# Fitting a nanobody to the charged face of a STAS domain

This site on a STAS domain-containing protein from Planctomycetota poses a mixed chemical problem. Acidic, basic and hydrophobic side chains sit close together around a strand and its neighbouring helices, so a binder has to cover nonpolar surface without leaving buried charges unpaired. All structures and outcomes here are computed predictions, not assay results.

Target sequence: MSLKDWSDNIILAELQDDPLFSDDLNSLHESVERRGGCHVVLDFAAVNYLNSSNIAKLLKLRKMMTSTALGKLRLCGIKTGVWGVFLVTGLDKIFDFCDDVPSGLASVQLS

Starting nanobody (VHH): QVQLVESGGGLVQPGRSLRLSCAASGYDVEFSASAWYRQAPGKQRELVASIAFRDRTEYADSVKGRFTISRDNGKNTVYLQMNSLKPEDTAVYYCNVHLDEYWGQGTQVTVSS

A model of the two together, with the target as the first chain:
């Protein structure tokens, strides 16, 4: 399981390429919904590509967390090759990013 | 919870400068994209400038070379430096975070001789 309870109110998701990406996002969505307010840090370090289904799942997670004010969402460690997808789609303007997981974890603990 | 408060607008003569500020609370400007939009009476709201992750900036063609967007993460504030102002820059300027999610109330900029 690539989902970790980093602390009582923070989930760390160590993502990988599909099909694991999709499985983890589905599990994450269920976990966040069940727990109520929590912070989510997504680790993209092992992600080499994104498809349209992956993007749709990210957007669904973002909407759930934004509309319910459950917590902060951070996308960390995105490789240069994958970053282009965010730029071309305009998604760089609606998500919150950090260079790496330690930075992402620190940023959600300062609420 | 999230509040964006614009300031720095006013009435100025053509060719002068203004600096707009957008102070954010309940949100960290360091990690996401921020933007300035403007809307003149009877016109659509248009993007003026944006600043995204790692300070990647974009500008409307009409303001390139005259306006500069920046931020101070320590003050959690986004700025728009507006130089060489023209009458066509007259508008209400709005601060925006997360594209369509969080908006300020706007600050009026009027450029008139």
């Amino acid at each position: 399981m690539s989902l970790k309870d980093w602390s009582d109110n923070i989930i760390l998701a160590e993502l990988q390429d599909d099909p694991l990406f999709s499985d983890d996002l589905n599990s994450l969505h269920e976990s966040v919904e069940r727990r109520g307010g929590c912070h989510v840090v997504l680790d993209f370090a092992a992600v080499n590509y994104l498809n349209s289904s992956n993007i749709a799942k990210l957007l669904k997670l973002r909407k759930m967390m934004t509309s319910t004010a459950l917590g902060k969402l951070r996308l960390c460690g995105i490789k240069t090759g994958v970053w282009g997808v965010f730029l071309v789609t305009g998604l760089d303007k609606i998500f919150d990013f950090c260079d790496d997981v330690p930075s992402g974890l620190a940023s959600v603990q300062l609420s | 919870q999230v509040q964006l408060v614009e300031s720095g607008g006013g009435l100025v003569q053509p060719g002068r400068s203004l600096r707009l500020s957008c102070a954010a609370s309940g949100y960290d400007v360091e990690f996401s994209a921020s933007a300035w939009y403007r809307q003149a009476p009877g016109k659509q709201r248009e993007l003026v400038a944006s600043i995204a992750f790692r300070d990647r900036t974009e500008y409307a063609d009409s303001v390139k070379g005259r306006f500069t967007i920046s931020r101070d993460n320590g003050k959690n504030t986004v700025y728009l430096q507006m130089n060489s102002l023209k009458p066509e820059d007259t508008a209400v300027y709005y601060c925006n975070v997360h594209l369509d999610e969080y908006w300020g109330q706007g600050t009026q900029v009027t450029v008139s001789s």

Numbering runs sequentially along each chain and follows no antibody scheme. The binder's CDR1 lies against the target strand at D96 to C98, CDR2 reaches target W83 and D99, and CDR3 meets the helical target residues R62, T66 and I94. Each variant is built on the current lead and compared with it, beginning with the starting design.

## L99->Y

With L99->Y, the design scores far below the current lead. In CDR3, L99 rests against target I94, whereas the tyrosine variant has no reliable placement. A rigid aromatic ring may fit poorly where leucine sits.

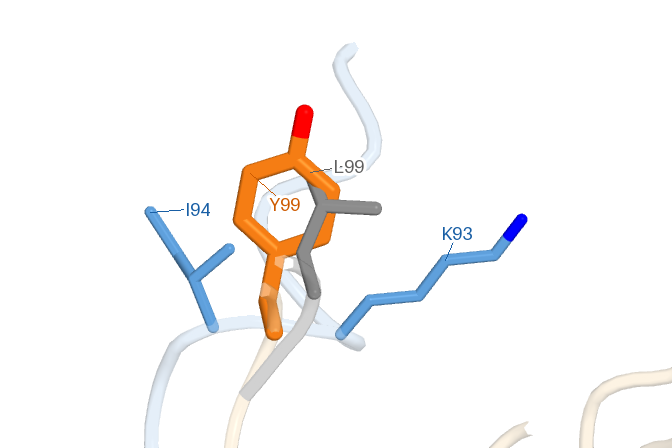
L99->Y near target K93 and I94, with the old side chain gray, the new one orange and target residues blue. Each close-up shows one of several predicted models, with close polar atoms joined by dashes; a bond that most other predictions lack is treated as absent in the text.

## F53->W

F53->W is much less likely to bind, by the model. F53 in CDR2 nestles against target W83, F97, C98 and D99. Tryptophan yields no dependable complex, perhaps because its larger ring system outgrows this patch.

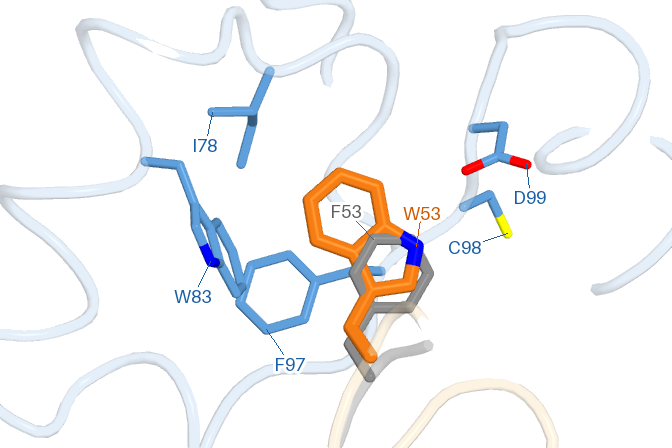
F53->W among target I78, W83, F97, C98 and D99.

## D28->E + S32->Q

The CDR1 pair D28->E + S32->Q is expected to give a far weaker binder. D28 forms salt bridges with target K72 and R74, and S32 sits against target D96. Both replacements add length, but the resulting pose is uncertain and this variant cannot separate their effects.

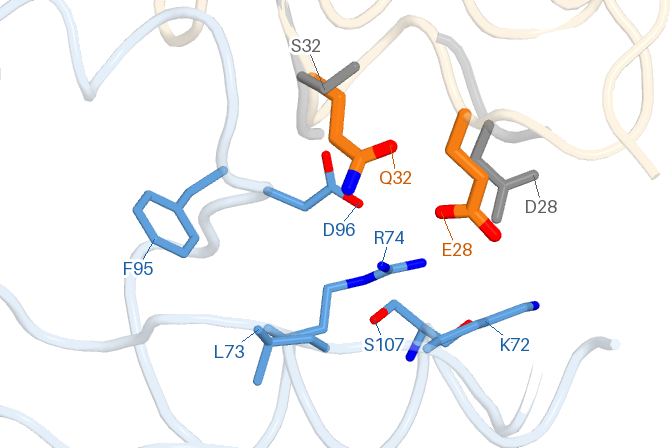
D28->E + S32->Q laid onto the lead's pose, near target K72, R74 and D96.

## F31->Y + A33->G

F31->Y + A33->G scores far below the lead. In CDR1, F31 contacts target R74, C98 and S107 and shares a backbone hydrogen bond with target F97, while A33 touches target K93. The variant cannot be placed with confidence. Glycine could loosen the loop, though the added hydroxyl may also matter.

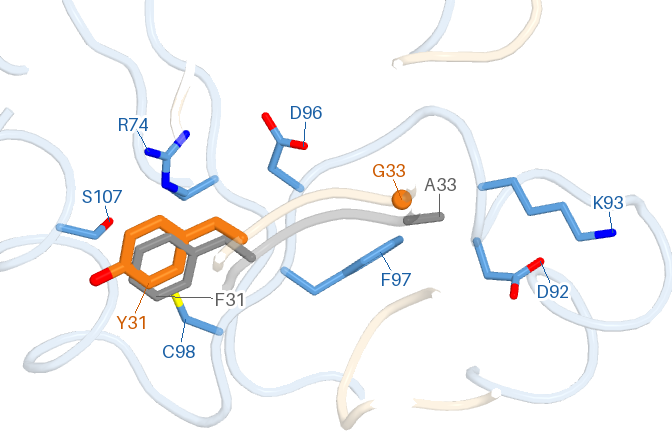
F31->Y + A33->G with target R74, K93, F97, C98 and S107.

## F31->Y + E101->K

By the model, F31->Y + E101->K makes binding much less likely. E101 in CDR3 pairs with target R62 and hydrogen-bonds to target T66. Lysine would bring positive charge toward that arginine, a plausible penalty, but there is no trustworthy pose and position 31 changes too.

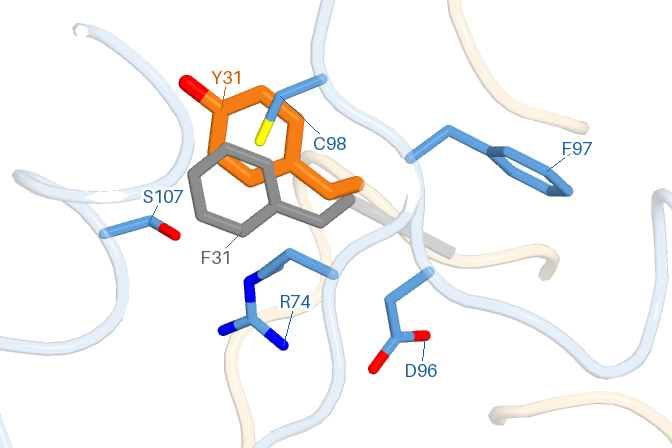
F31->Y from this variant, overlaid on the lead's pose beside target R74, F97 and S107.

## F31->Y + L99->Y

Combining F31->Y + L99->Y gives a much weaker predicted binder. Neither the strand contacts of F31 nor the contact of L99 with target I94 can be followed into the uncertain new structure. L99->Y already causes a large drop alone, so this says little about Y31.

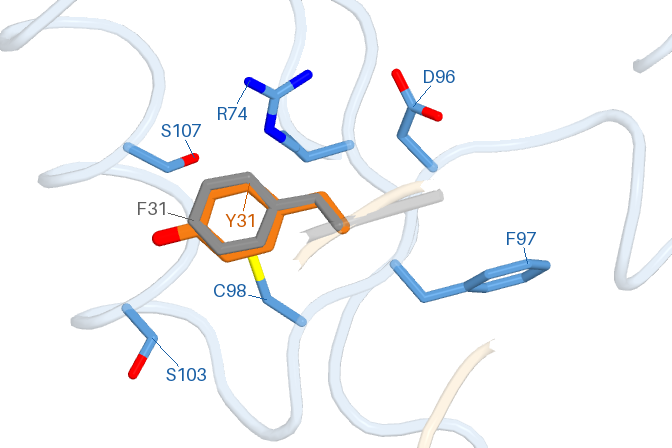
F31->Y beside target R74, C98, S103 and S107.

## R54->M

R54->M scores far below the current lead. R54 in CDR2 forms a salt bridge with D99 in a target loop. Methionine is long but uncharged, and the variant finds no settled pose, which suggests that the charge matters.

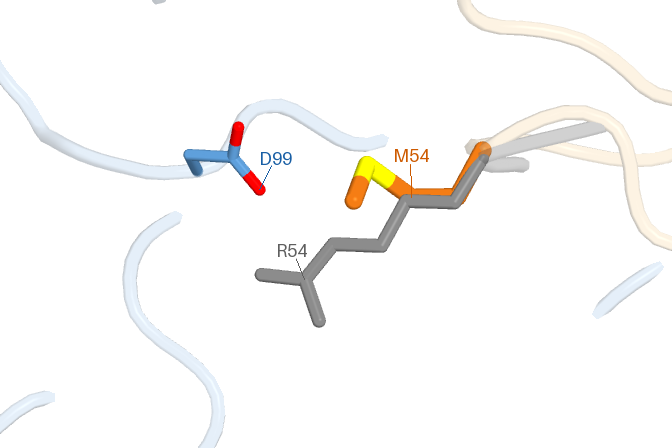
R54->M superposed on the lead's pose beside target D99.

## F31->T + A52->S

The model finds F31->T + A52->S far less likely to bind. Threonine removes the ring lying against target R74, C98 and S107, and serine adds a hydroxyl where A52 in CDR2 only grazes target D92. With both changed and no clear binding geometry, the cause stays open.

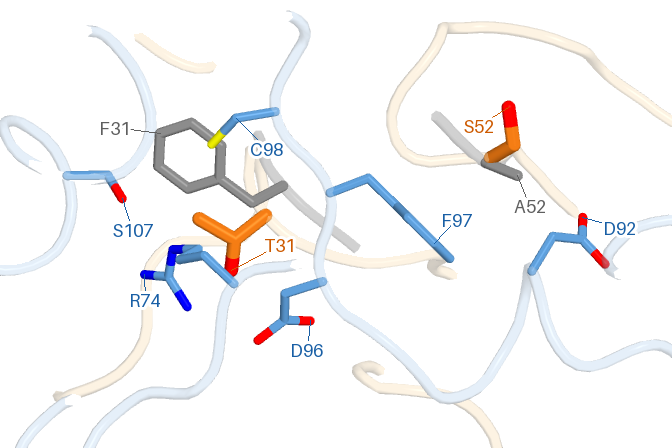
F31->T + A52->S laid onto the lead's pose, with target R74, D92, F97 and C98.

## R54->K

R54->K is expected to be a weaker binder. Lysine retains the salt bridge with target D99, and the drop is smaller than with methionine. Positive charge seems to be only part of the requirement, with arginine's reach or broad guanidinium group perhaps supplying the rest.

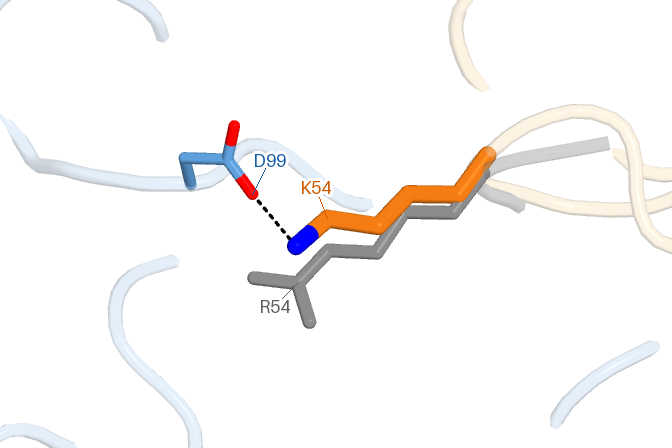
R54->K opposite target D99.

## D28->E

Alone, D28->E scores about level with the lead and is not kept. Glutamate preserves the salt bridges to target K72 and R74, whose flexible side chains can presumably absorb the extra length. This points to S32->Q, alone or in combination, as the trouble in the earlier pair.

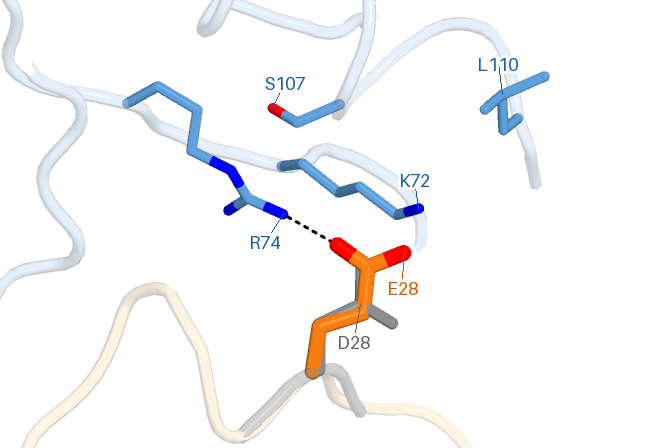
D28->E with target K72, R74, S107 and L110.

## Y27->R

Y27->R is less likely to bind, by the model. Y27 in CDR1 hydrogen-bonds to target D96. Arginine could in principle pair with that acid, but no convincing pose emerges, so opposite charge alone appears insufficient.

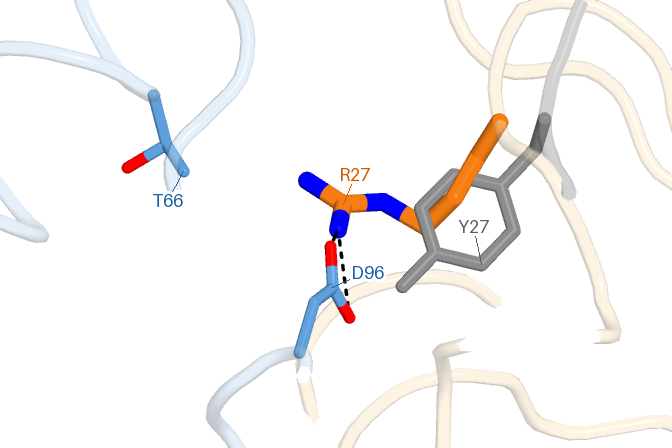
Y27->R near target T66 and D96.

## F31->V + L99->K

Predicted binding is about unchanged with F31->V + L99->K, and the lead stays. V31 keeps the backbone bond to target F97 and touches target R74 and D96, giving up C98 and S107. K99 only brushes target K93 and I94. The hydrogen bond from Y27 to target D96 and the salt bridges of binder D28 also disappear. The contacts do not explain why these losses cost so little.

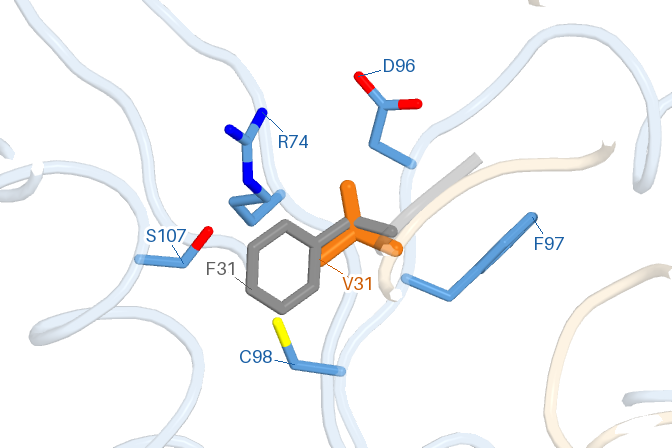
F31->V with target R74, D96, F97, C98 and S107.

## A33->Y

A33->Y scores above the current lead and takes its place. Like alanine, tyrosine lies against target K93, but it offers more surface to the lysine's hydrocarbon stem. Binder L99 gains packing and a backbone hydrogen bond with that lysine, while binder E58 loses its salt bridge to it. The benefit may come partly from this repositioning of CDR3.

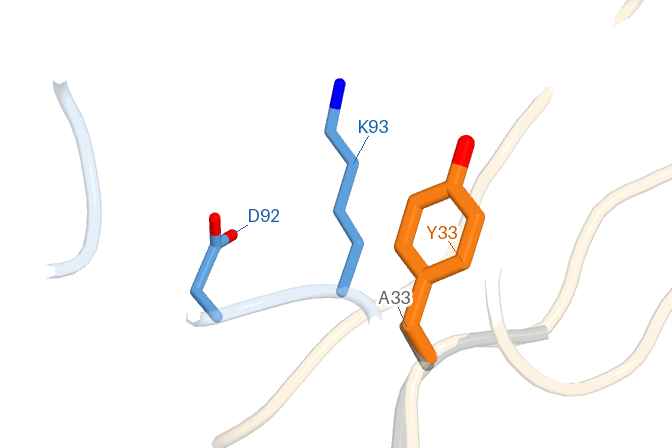
A33->Y beside target D92 and K93.

## F31->Y + E101->R

On the lead carrying Y33, F31->Y + E101->R is expected to bind more weakly. Y31 reproduces the contacts of F31. R101 touches target T66 but trades the salt bridge with target R62 for a close approach of like charges. That repulsion is the likelier cause, even though binder D100 now pairs with target R62.

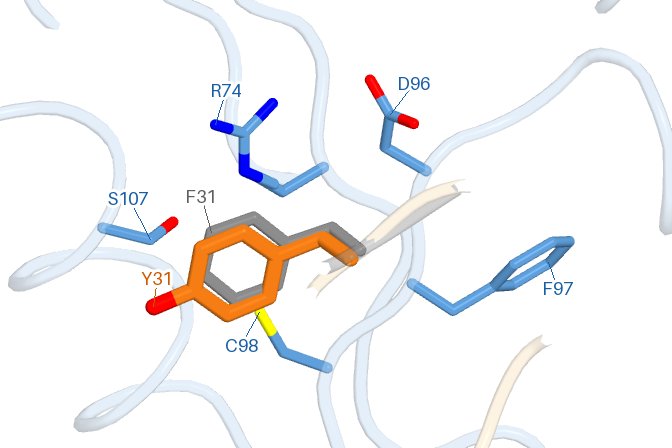
F31->Y against target R74, D96, F97, C98 and S107.

## Y33->E + L99->Y

Y33->E + L99->Y falls far below the lead in score. Both original residues lean on target K93, and their replacements leave the complex poorly defined. Glutamate might seem to suit a lysine, but it removes the ring and arrives with L99->Y, so it cannot be judged separately.

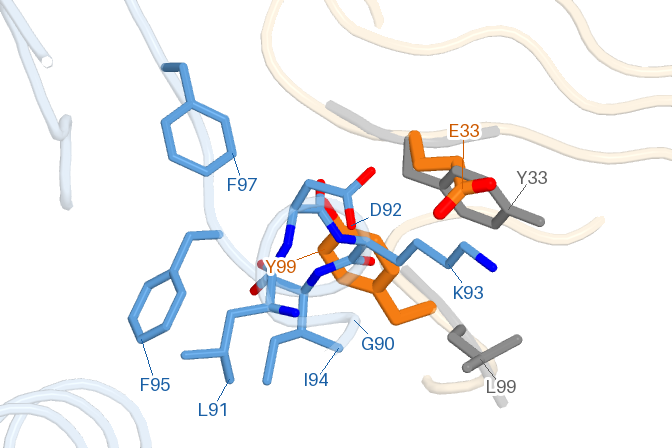
Y33->E + L99->Y overlaid on the lead's pose, around target D92, K93, I94 and F95.

## L99->E

L99->E is more likely to bind, by the model, and joins Y33 in the current lead. E99 keeps leucine's backbone bond and packing with target K93 and adds a salt bridge to it. Binder Y27 also gains packing against target D96, as does binder H98 against target F95. Glutamate plausibly restores the charge partner that the lysine lost with binder E58.

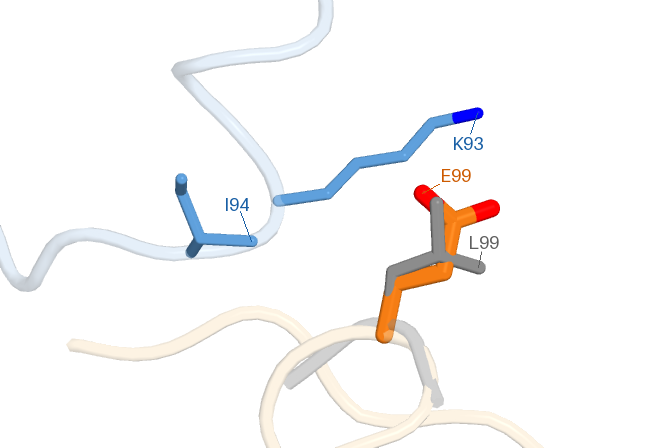
L99->E next to target K93 and I94.

## S32->R

S32->R is expected to be a much weaker binder. Serine here only skims target F95 and D96, while arginine presses against D96 and forms a salt bridge. However, binder Y27 loses its hold on that aspartate, and binder H98 loses its hydrogen bond to the target I94 backbone. The bulky side chain seems to gain its ion pair by displacing its neighbours.

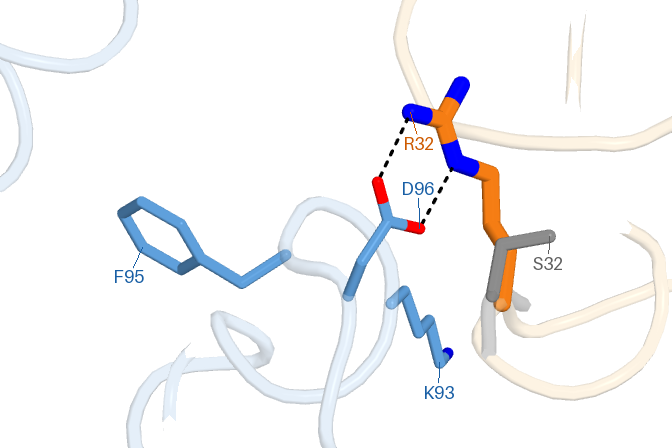
S32->R with target K93, F95 and D96.

## Y27->K + F31->Y

Y27->K + F31->Y scores above the lead, and both replacements are carried forward. K27 exchanges tyrosine's hydrogen bond and packing for a salt bridge with target D96, and binder S32 gains a hydrogen bond to the same acid. Y31 keeps most of phenylalanine's contacts, including the backbone bond to target F97, though it no longer packs against that residue. The network around the aspartate is a plausible explanation, but neither replacement is tested alone.

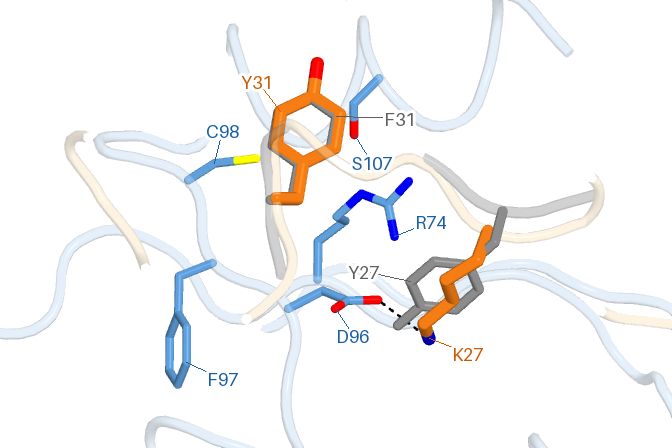
Y27->K + F31->Y with target R74, D96, F97, C98 and S107.

## Y33->F

By the model, Y33->F lowers the likelihood of binding, so tyrosine stays. Both rings rest on target K93. The hydroxyl appears to contribute, but the contacts do not show how.

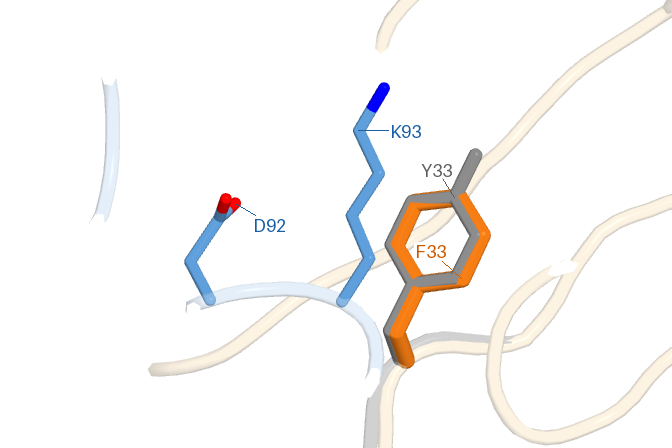
Y33->F beside target D92 and K93.

## Y27->K + F31->Y + A33->Y + L99->E

The best design overall carries these four replacements. It scores far above the starting nanobody, and its interface is confidently predicted.

Final sequence: QVQLVESGGGLVQPGRSLRLSCAASGKDVEYSYSAWYRQAPGKQRELVASIAFRDRTEYADSVKGRFTISRDNGKNTVYLQMNSLKPEDTAVYYCNVHEDEYWGQGTQVTVSS

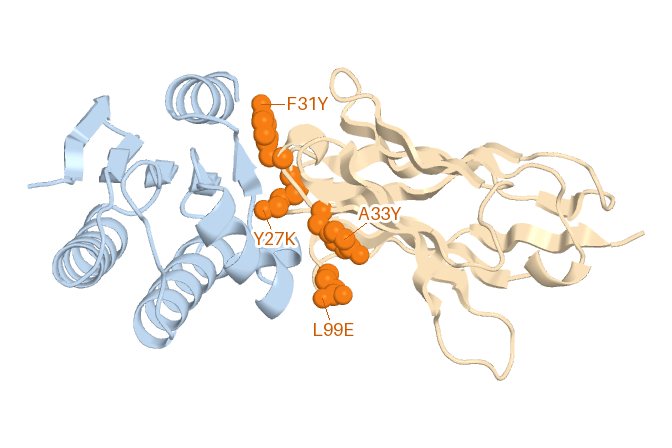
The final complex, with the target pale blue, the binder pale orange and the side chains from Y27->K + F31->Y + A33->Y + L99->E as orange spheres.

## What this target wants from a binder

The predictions favor backbone pairing surrounded by well-fitted charges. Binder position 31 bonds to the main chain of target F97, with tyrosine or phenylalanine covering the adjacent surface, although valine is tolerated in one combination. Target K93 is best served by tyrosine at binder position 33 and glutamate at 99, while target D96 is met by binder K27, a small S32 and H98. Binder F53 covers the patch at target W83 and F97. Around these, the favored residues are either acid at 28 for target K72 and R74, arginine at 54 for target D99, and glutamate at 101 for target R62.

On the binder, the predictions disfavor long side chains at 32, tryptophan at 53, tyrosine at 99, arginine at 27, loss of arginine at 54 and probably positive charge at 101. A new salt bridge looks worthwhile here when its side chain fits without disrupting the hydrogen bonds of its neighbours.